# Mutational analysis of a minibinder against a cytidyltransferase-like domain

The target is a cytidyltransferase-like domain-containing protein.

Target sequence: MKKVVWENKSNGQLCVTIPKGSGIKAGDIVGIEKEKIRTIVYSFIVGDLFHYGHLRILEKANEIGDYHICGVLTDKAVLEYKDIPITSFEERKAIISNLRCVDMTMAQTSKDPTENLKKIHEQFPKAKIILIHGDNWKKIIGEKFIKKIKGKTIKLPYYSRLSDNKIINEIKVRTI

Starting binder sequence: SELEEALDFLQKTYGERVIKEYGLSEKEFKLHALNKIYQIAKFLGNEDLVKAAKKKQKEVEAS

Modelled complex:
């Protein structure tokens, strides 16, 4: 179980939240260790009208590193792509924040992830940062900064009907 | 039609808020909704819905 330590601003106490469904109950004794985060994977997404195609990309991103941070584009950031989201930022962030394959979300206020990448690098200066980008662009936004900090960029294919056809064909082969 | 049902759903569920928040005309909202339906239809591999959304998109743009 991975949990982010947060500070109670009223008393300065450091806290972690234990979910009720964890199997841990009041009165249990637990050990707490600071996770050694070697590799942070950063993905970013709009997540408008969220569906399984969005989830598959985030699941694949999560497999690549130790800690998965997902930037959720604000409504303003979506406008930079000349698009308008139908679902609100609050709804989109709420859905993505509750995915088991995402450890942390950040608001991404621009189509360019660089500002968020700088914040992550400042907070985790020893961690390698891997930027996940869709493969539909000739130029990867944020790659210049990733190269500067000796990080890596990985392109993941967008989930499409072709991917569904592959899954369907694999099922048919296995059942014949 | 599946297209008309999908458009009606998006208009009823989100239309008033999105139109007001972004200062859209009804035409502009419909074009954005059609693009979302088009993208979902591509994800699903629903070629008939892809064609219908594109056709309707051109009709709305021309009106």
């Amino acid at each position: 179980m991975k949990k982010v330590v947060w500070e109670n601003k009223s008393n300065g106490q450091l806290c972690v939240t234990i979910p009720k469904g964890s199997g841990i109950k009041a009165g249990d004794i637990v050990g707490i260790e600071k996770e050694k985060i070697r590799t942070i994977v950063y993905s970013f997404i709009v997540g408008d009208l969220f569906h399984y195609g969005h989830l598959r990309i985030l699941e694949k991103a999560n497999e690549i590193g130790d800690y998965h941070i997902c930037g959720v584009l604000t409504d303003k950031a979506v406008l930079e792509y000349k698009d308008i989201p139908i679902t609100s930022f609050e709804e989109r962030k709420a859905i993505i924040s509750n995915l088991r394959c995402v450890d942390m979300t950040m608001a991404q206020t621009s189509k360019d992830p660089t500002e968020n990448l700088k914040k992550i690098h400042e907070q985790f200066p020893k961690a390698k940062i891997i930027l996940i980008h869709g493969d539909n662009w000739k130029k990867i936004i944020g790659e210049k900064f990733i190269k500067k900090i000796k990080g890596k960029t990985i392109k993941l294919p967008y989930y499409s009907r072709l991917s569904d056809n592959k899954i369907i064909n694999e099922i048919k082969v296995r059942t014949i | 039609s599946e297209l008309e049902e999908a458009l009606d759903f998006l208009q009823k569920t989100y239309g008033e808020r999105v139109i007001k928040e972004y200062g859209l005309s009804e035409k502009e909202f419909k074009l954005h909704a059609l693009n979302k339906i088009y993208q979902i239809a591509k994800f699903l591999g629903n070629e008939d819905l892809v064609k219908a959304a594109k056709k309707k998109q051109k009709e709305v743009e021309a009106s």

All structures and effects on binding described here are computed predictions, not measurements.

(1) The Y22F variant, mutated in binder helix 1, is predicted to bind more strongly than the starting design. Y22 rests against target L79, I84 and P85, and phenylalanine keeps these contacts while adding one with target D75. Because the patch is largely nonpolar, it probably suits a ring without a hydroxyl group, which is costly to bury without a hydrogen-bond partner. This variant becomes the parent sequence, on which further mutations are made.

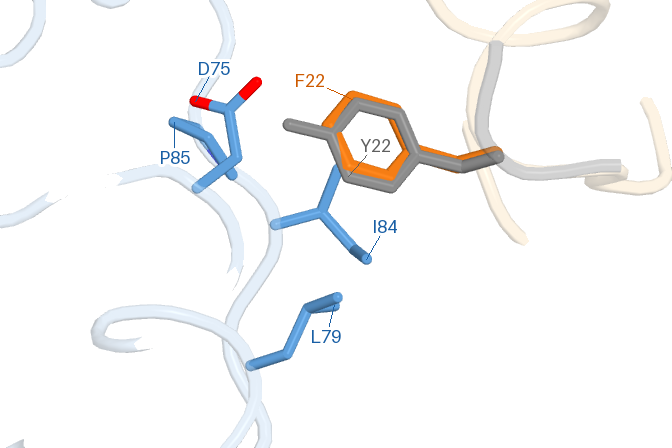
Y22F, with the old side chain in gray, the new one in orange, and target D75, L79, I84 and P85 in blue. Each close-up shows one of several predicted models, with close polar atoms joined by dashes; the text counts only contacts that most of the models share.

(2) For H32I with F43M, both in helix 2, the prediction is a gain in binding. H32 contacts target D83 and I84, whereas isoleucine meets target I84 and I86, a plausible hydrophobic match. F43 lies against target H51, Y52, G53, Y159 and R161, and methionine retains H51 and Y159. The binder shifts: its backbone hydrogen bond with target R161 passes from position 43 to K42, its K36 bonds to the backbone of target I84, and its I40 reaches target H51. This comparison cannot divide the credit, and both mutations are carried forward.

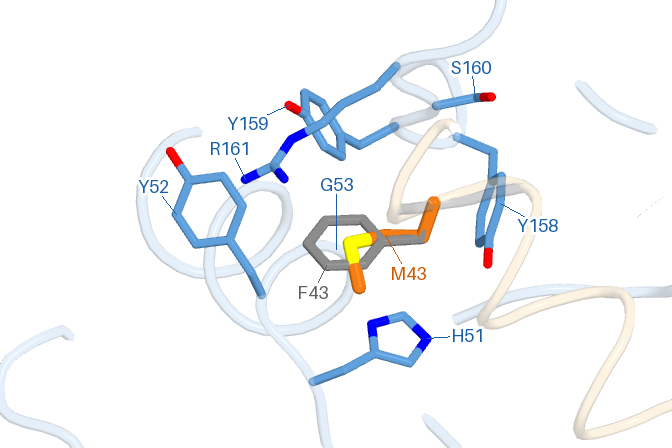
F43M, with the old binder overlaid on the new pose, near target H51, Y52, G53, Y159 and R161.

(3) Compared with the parent sequence, F22W in helix 1 with K42N in helix 2 gives far weaker predicted binding. The binder sits differently, and tryptophan contacts target K76 and L79, having left D75, I84 and P85. The hydrogen bonds from the K42 backbone to target S160 and R161 disappear, and asparagine only grazes target N165. The larger indole ring may fit the phenylalanine site poorly, although either mutation could drive the rearrangement. Neither is kept.

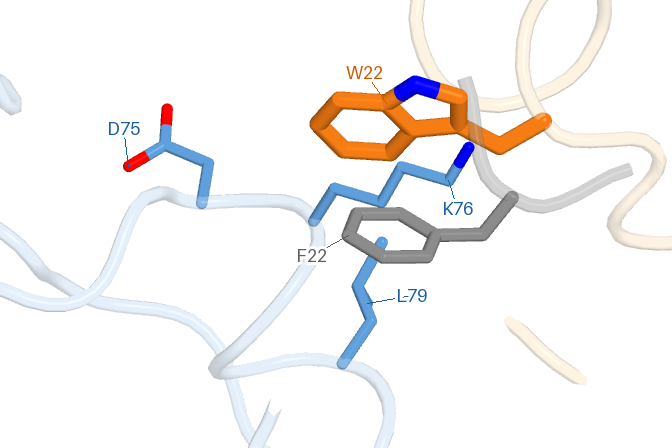
F22W, with the old binder overlaid on the new pose, near target D75, K76 and L79.

(4) The variant carrying K42V in helix 2 and V50A in helix 3 is expected to bind more strongly than the parent sequence. V42 keeps the backbone hydrogen bond to target S160, loses that to R161, and settles against target L162 and I171. Alanine at position 50 gives up close contact with target L162, only brushing it and I167. Binder Y38 gains a hydrogen bond to the backbone of target I167 and a contact with E170, while binder Q39 meets target I171. Valine probably suits this aliphatic surface better than charged lysine, and alanine may allow a closer approach, but their effects are not separated. Both enter the parent sequence.

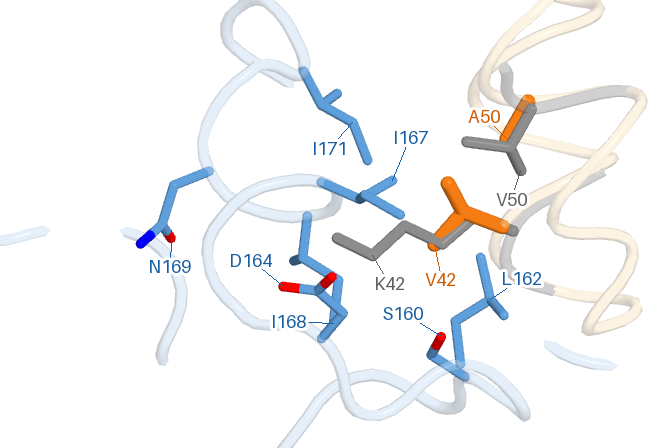
K42V and V50A beside target residues including S160, L162, I167 and I171.

(5) The computed result for F22I in helix 1 with E61G in helix 3 is a large loss of binding. No reliable complex is obtained, so the new contacts are unknown. In the parent sequence, F22 covers target D75, L79, I84 and P85, while E61 has no consistent partner. Isoleucine may fail to span the surface that the ring covers, and flexible glycine may weaken its helix. Both mutations are discarded.

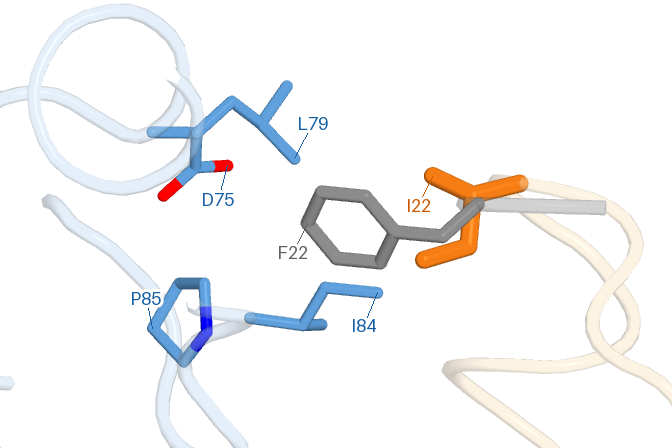
F22I, placed on the parent pose, with target D75, L79, I84 and P85.

(6) Against the parent sequence, V42K with L44A, both in helix 2, is much weaker in modelled binding. The restored lysine only skims target L162, lacking valine's contact with I171 and its backbone hydrogen bond to S160. Binder Y38 also loses its hold on target I167 and E170. Position 44 makes marginal contact with target R161 as either leucine or alanine, which suggests, without proving, that position 42 matters more. The parent sequence is retained.

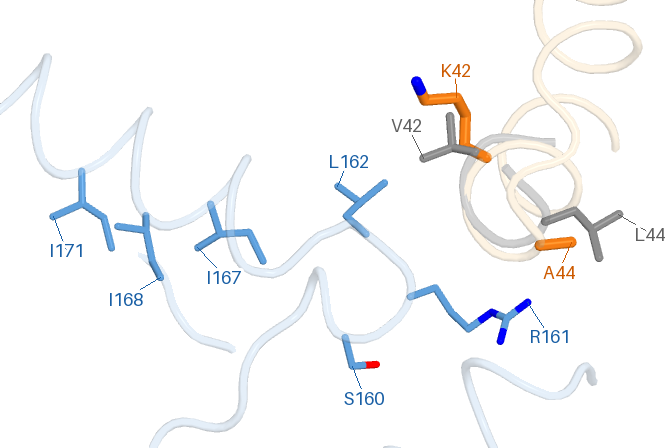
V42K and L44A with target S160, R161, L162, I167, I168 and I171.

(7) With F29A in helix 2 and G45R in the following loop, the variant is predicted to bind far less strongly than the parent sequence. It cannot be placed on the target with confidence. The original contacts explain little, since F29 only grazes target I86, and G45 does the same with target R161 and L162. The cause may lie within the binder, where a large aromatic residue can support the fold and glycine can permit a tight turn. Neither mutation is adopted.

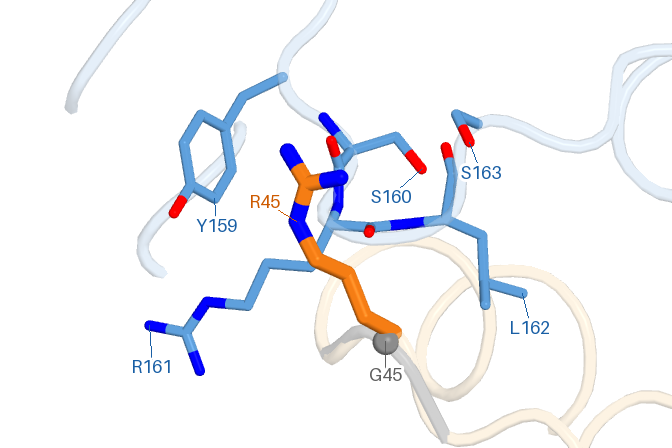
G45R, placed on the parent pose, beside target residues Y159 to S163.

(8) For K51R with K58D, both in helix 3, the prediction is a large loss. K51 and K58 make only glancing contact with target I167 and E170, respectively, and their replacements have no steady partners. Binder Y38 also separates from both target residues. An aspartate near target E170 could introduce repulsion, whereas arginine preserves the original charge, but such slight contacts do not settle the cause. The parent sequence stands.

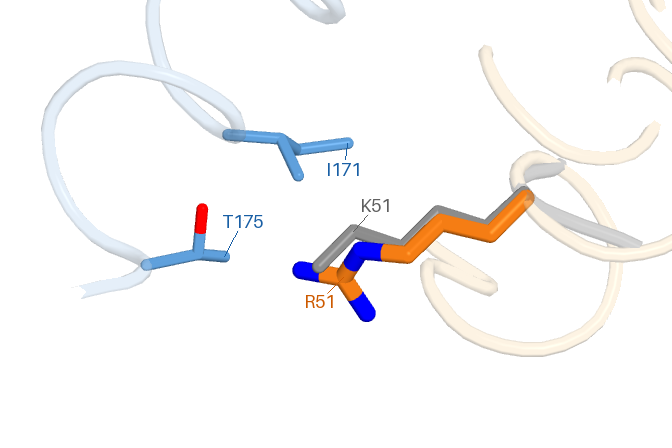
K51R, with the old binder overlaid on the new pose, near target I171 and T175.

(9) Relative to the parent sequence, L10F in helix 1 with E47L in helix 3 has far lower predicted affinity. The calculation yields no dependable binding mode. In the parent, L10 contacts target L49, and E47 lies along target L162 and I167, close to the like charge of D164. Leucine at position 47 would remove that repulsion, yet no benefit emerges in this pair. Phenylalanine may crowd the site at target L49, or glutamate may suit a partly exposed position better. Both mutations are set aside.

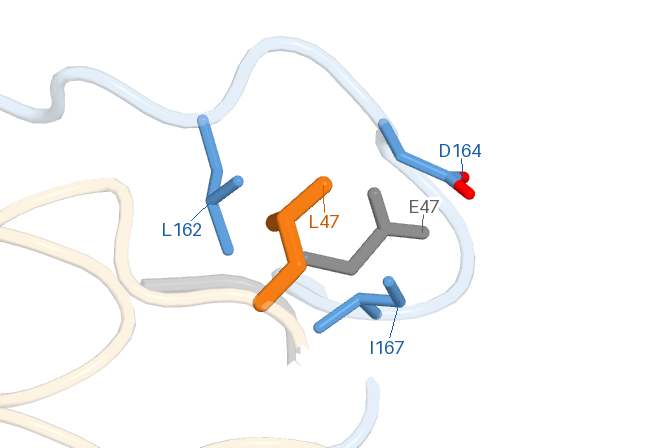
E47L, placed on the parent pose, with target L162, D164 and I167.

(10) The variant combining Q39K and V42K in helix 2 is computed to bind much less strongly than the parent sequence. Position 39 trades its contact with target I171 for a faint one with D83, and K42 has no stable partner where valine engages target S160, L162 and I171. The binder shifts, and its Y38 leaves target I167 and E170. Two added charges probably suit the nonpolar surface around target I171 poorly. The variant is dropped.

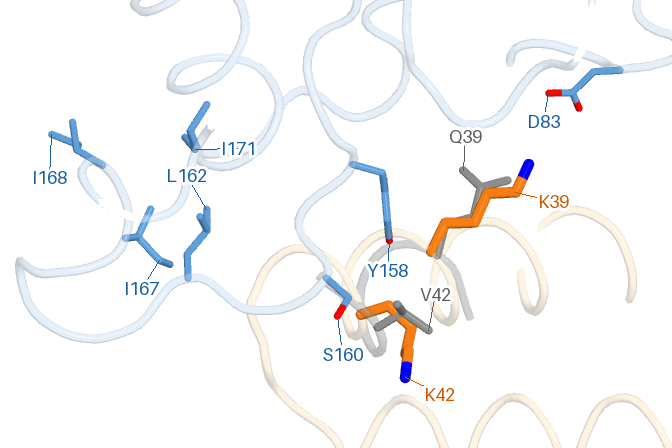
V42K and Q39K with target residues including D83, S160, L162 and I171.

(11) The predicted effect of E21H alone, in helix 1, is a large loss of binding. E21 lies near target D75, so replacing it removes an apparent repulsion. Histidine, however, finds no lasting contact, the binder moves, and its Y38 disengages from target I167 and E170. The local contacts do not explain this result, which shows that removing a like-charge pair need not help. E21 stays.

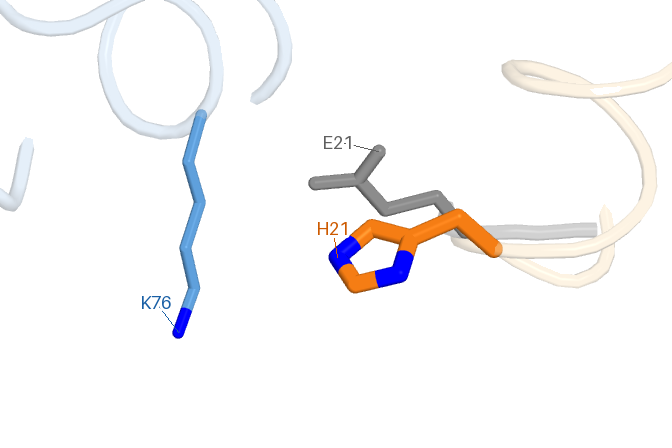
E21H, with the old binder overlaid on the new pose, near target K76.

(12) Compared with the parent sequence, K54A in helix 3 gives much weaker modelled binding. Lysine lies against target E170 and donates a hydrogen bond to its backbone, whereas the short alanine does neither. Binder Y38 loses its hydrogen bond to target I167 and its contact with E170, and binder L24 parts from target I84. A new contact between binder V42 and target I168 does not compensate. This single mutation suggests that K54 anchors helix 3 to the target, and the lysine is kept.

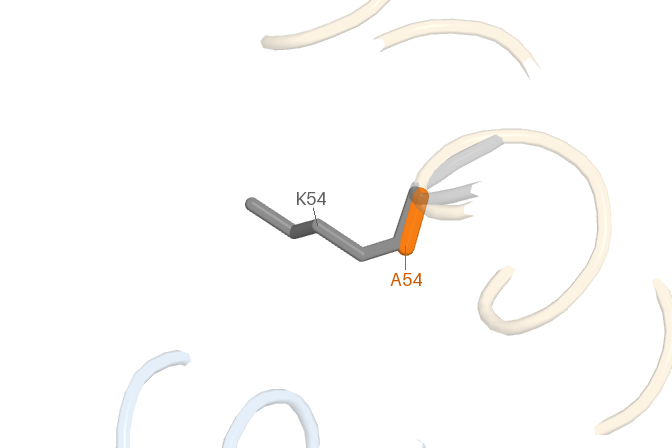
K54A, with the old binder overlaid on the new pose and no target residue near enough to draw.

(13) The variant with A33I and N35W in helix 2 is expected to bind less strongly than the parent sequence. Both positions start with only marginal contacts, and both gain closer ones: isoleucine with target I86, and tryptophan with target I171 and R174. Binder V42 also reaches target I167, and binder K54 forms a salt bridge with target E170. However, binder I32 loses target I86, and binder Y38 loses its hydrogen bond to target I167 and its contact with E170. The added bulk appears to displace interactions worth more than those it creates. Neither mutation is carried forward.

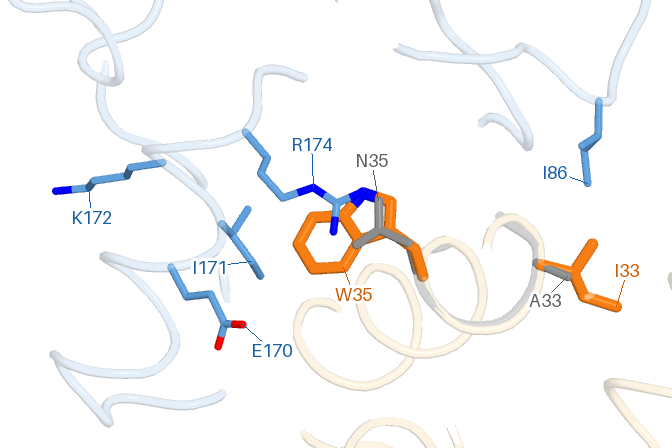
N35W and A33I with target I86, E170, I171, K172 and R174.

(14) For V42K with L44F in helix 2, the computed outcome is a loss. Phenylalanine reaches target H51, where leucine only brushes R161. Lysine retains just traces of valine's contacts with target S160 and L162, and binder Y38 again releases target I167 and E170. The loss is smaller than with V42K and L44A, so the aromatic contact may offer partial compensation. The parent sequence is unchanged.

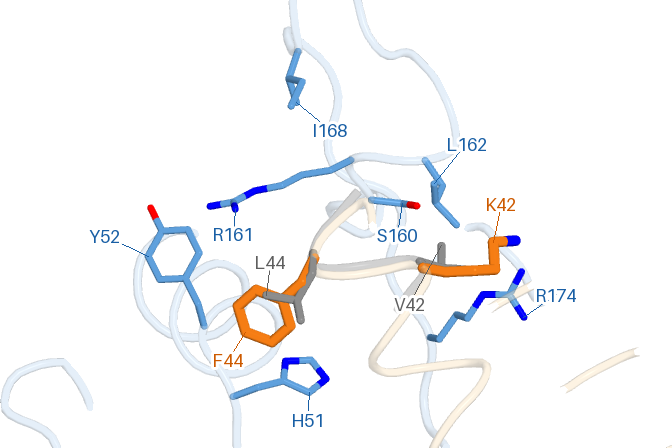
V42K and L44F with target residues including H51, S160, R161 and L162.

(15) I32V, in helix 2, is about equivalent to the parent sequence in predicted binding. Valine preserves the contacts with target I84 and I86, although binder E47 loses contact with target I167. Both side chains are nonpolar and β-branched, and the extra carbon of isoleucine seems to contribute little. With no clear gain, I32 is retained.

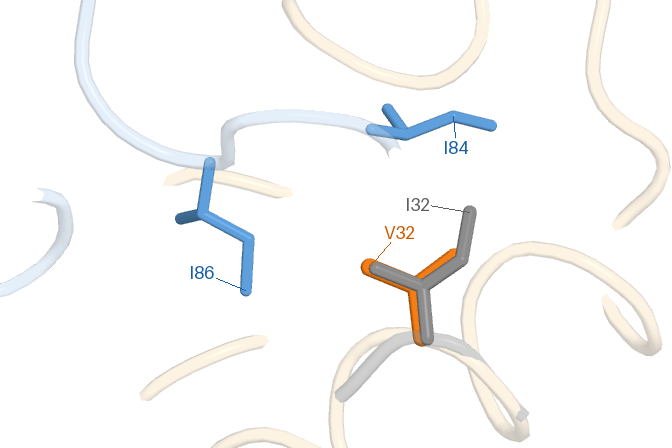
I32V beside target I84 and I86.

(16) The M43F variant, which restores the starting residue in helix 2, is predicted to bind far less strongly than the parent sequence. Both residues contact target H51, G53 and Y159 and share a backbone hydrogen bond with R161, and phenylalanine adds target Y52. Binder V42 also gains a backbone hydrogen bond with target L162. Yet binder Y38 and K54 no longer rest against target E170, and binder Q39 leaves target I171. In this background, flexible methionine probably fills the site while letting neighboring contacts form more readily than a rigid ring does. M43 remains.

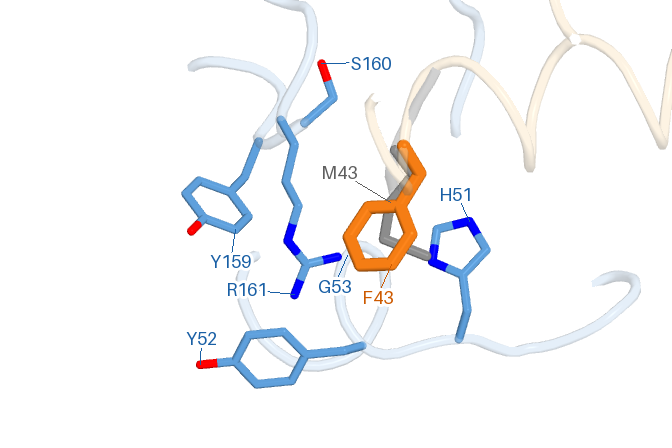
M43F with target H51, Y52, G53, Y159, S160 and R161.

(17) The prediction for Y14L in helix 1 with F29Y in helix 2 is a large loss of binding. No trustworthy complex emerges. Y14 spans target L49, I86 and T87, a surface that leucine may be too small to cover. F29 makes only slight contact with target I86, but an added hydroxyl could disturb the binder's own packing. The effects cannot be separated, and neither mutation is kept.

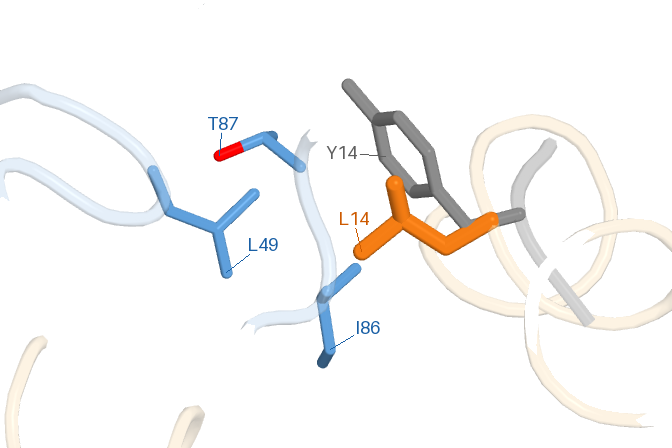
Y14L, placed on the parent pose, with target L49, I86 and T87.

The best design is variant 4, which carries Y22F, H32I, K42V, F43M and V50A. Its predicted binding is far stronger than that of the starting design, and its interface is modelled with confidence.

Final sequence: SELEEALDFLQKTYGERVIKEFGLSEKEFKLIALNKIYQIAVMLGNEDLAKAAKKKQKEVEAS

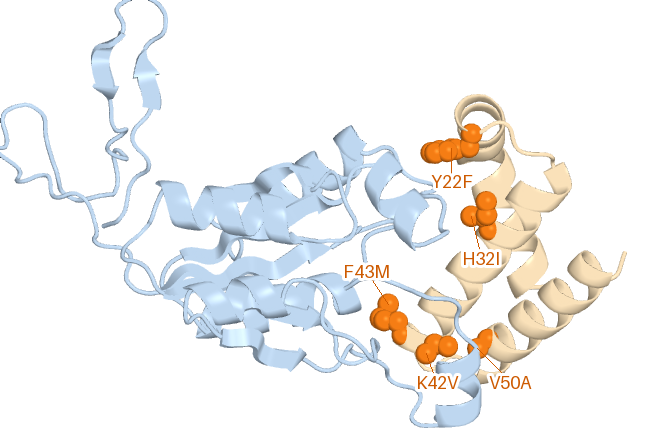
The final complex, with the target in pale blue, the binder in pale orange, and side chains that differ from the start as orange spheres.

The predictions favor nonpolar coverage of the target surface formed by L49, L79 and I84 to I86. Binder L10, Y14, V18, F22, L24, I32 and I40 supply it, with phenylalanine the preferred residue among those tried at position 22 and either isoleucine or valine serving at 32. Binder K36 adds salt bridges to target D48 and D83, and binder R17 hydrogen-bonds to the backbone of target I86.

Across the rest of the site, the predictions favor flexible methionine at binder position 43, against target H51 and Y159, and compact valine at 42, against target L162 and I171, accompanied by alanine at 50. Binder Y38 and K54 provide long side chains that hydrogen-bond to the target backbone at I167 and E170, and many variants predicted to be weaker lose the Y38 contacts. The single mutations E21H, M43F and K54A are strongly disfavored. Paired mutations argue less directly against lysine at 39 or 42, added bulk at 33 and 35, and assuming that a residue with little target contact is free to change.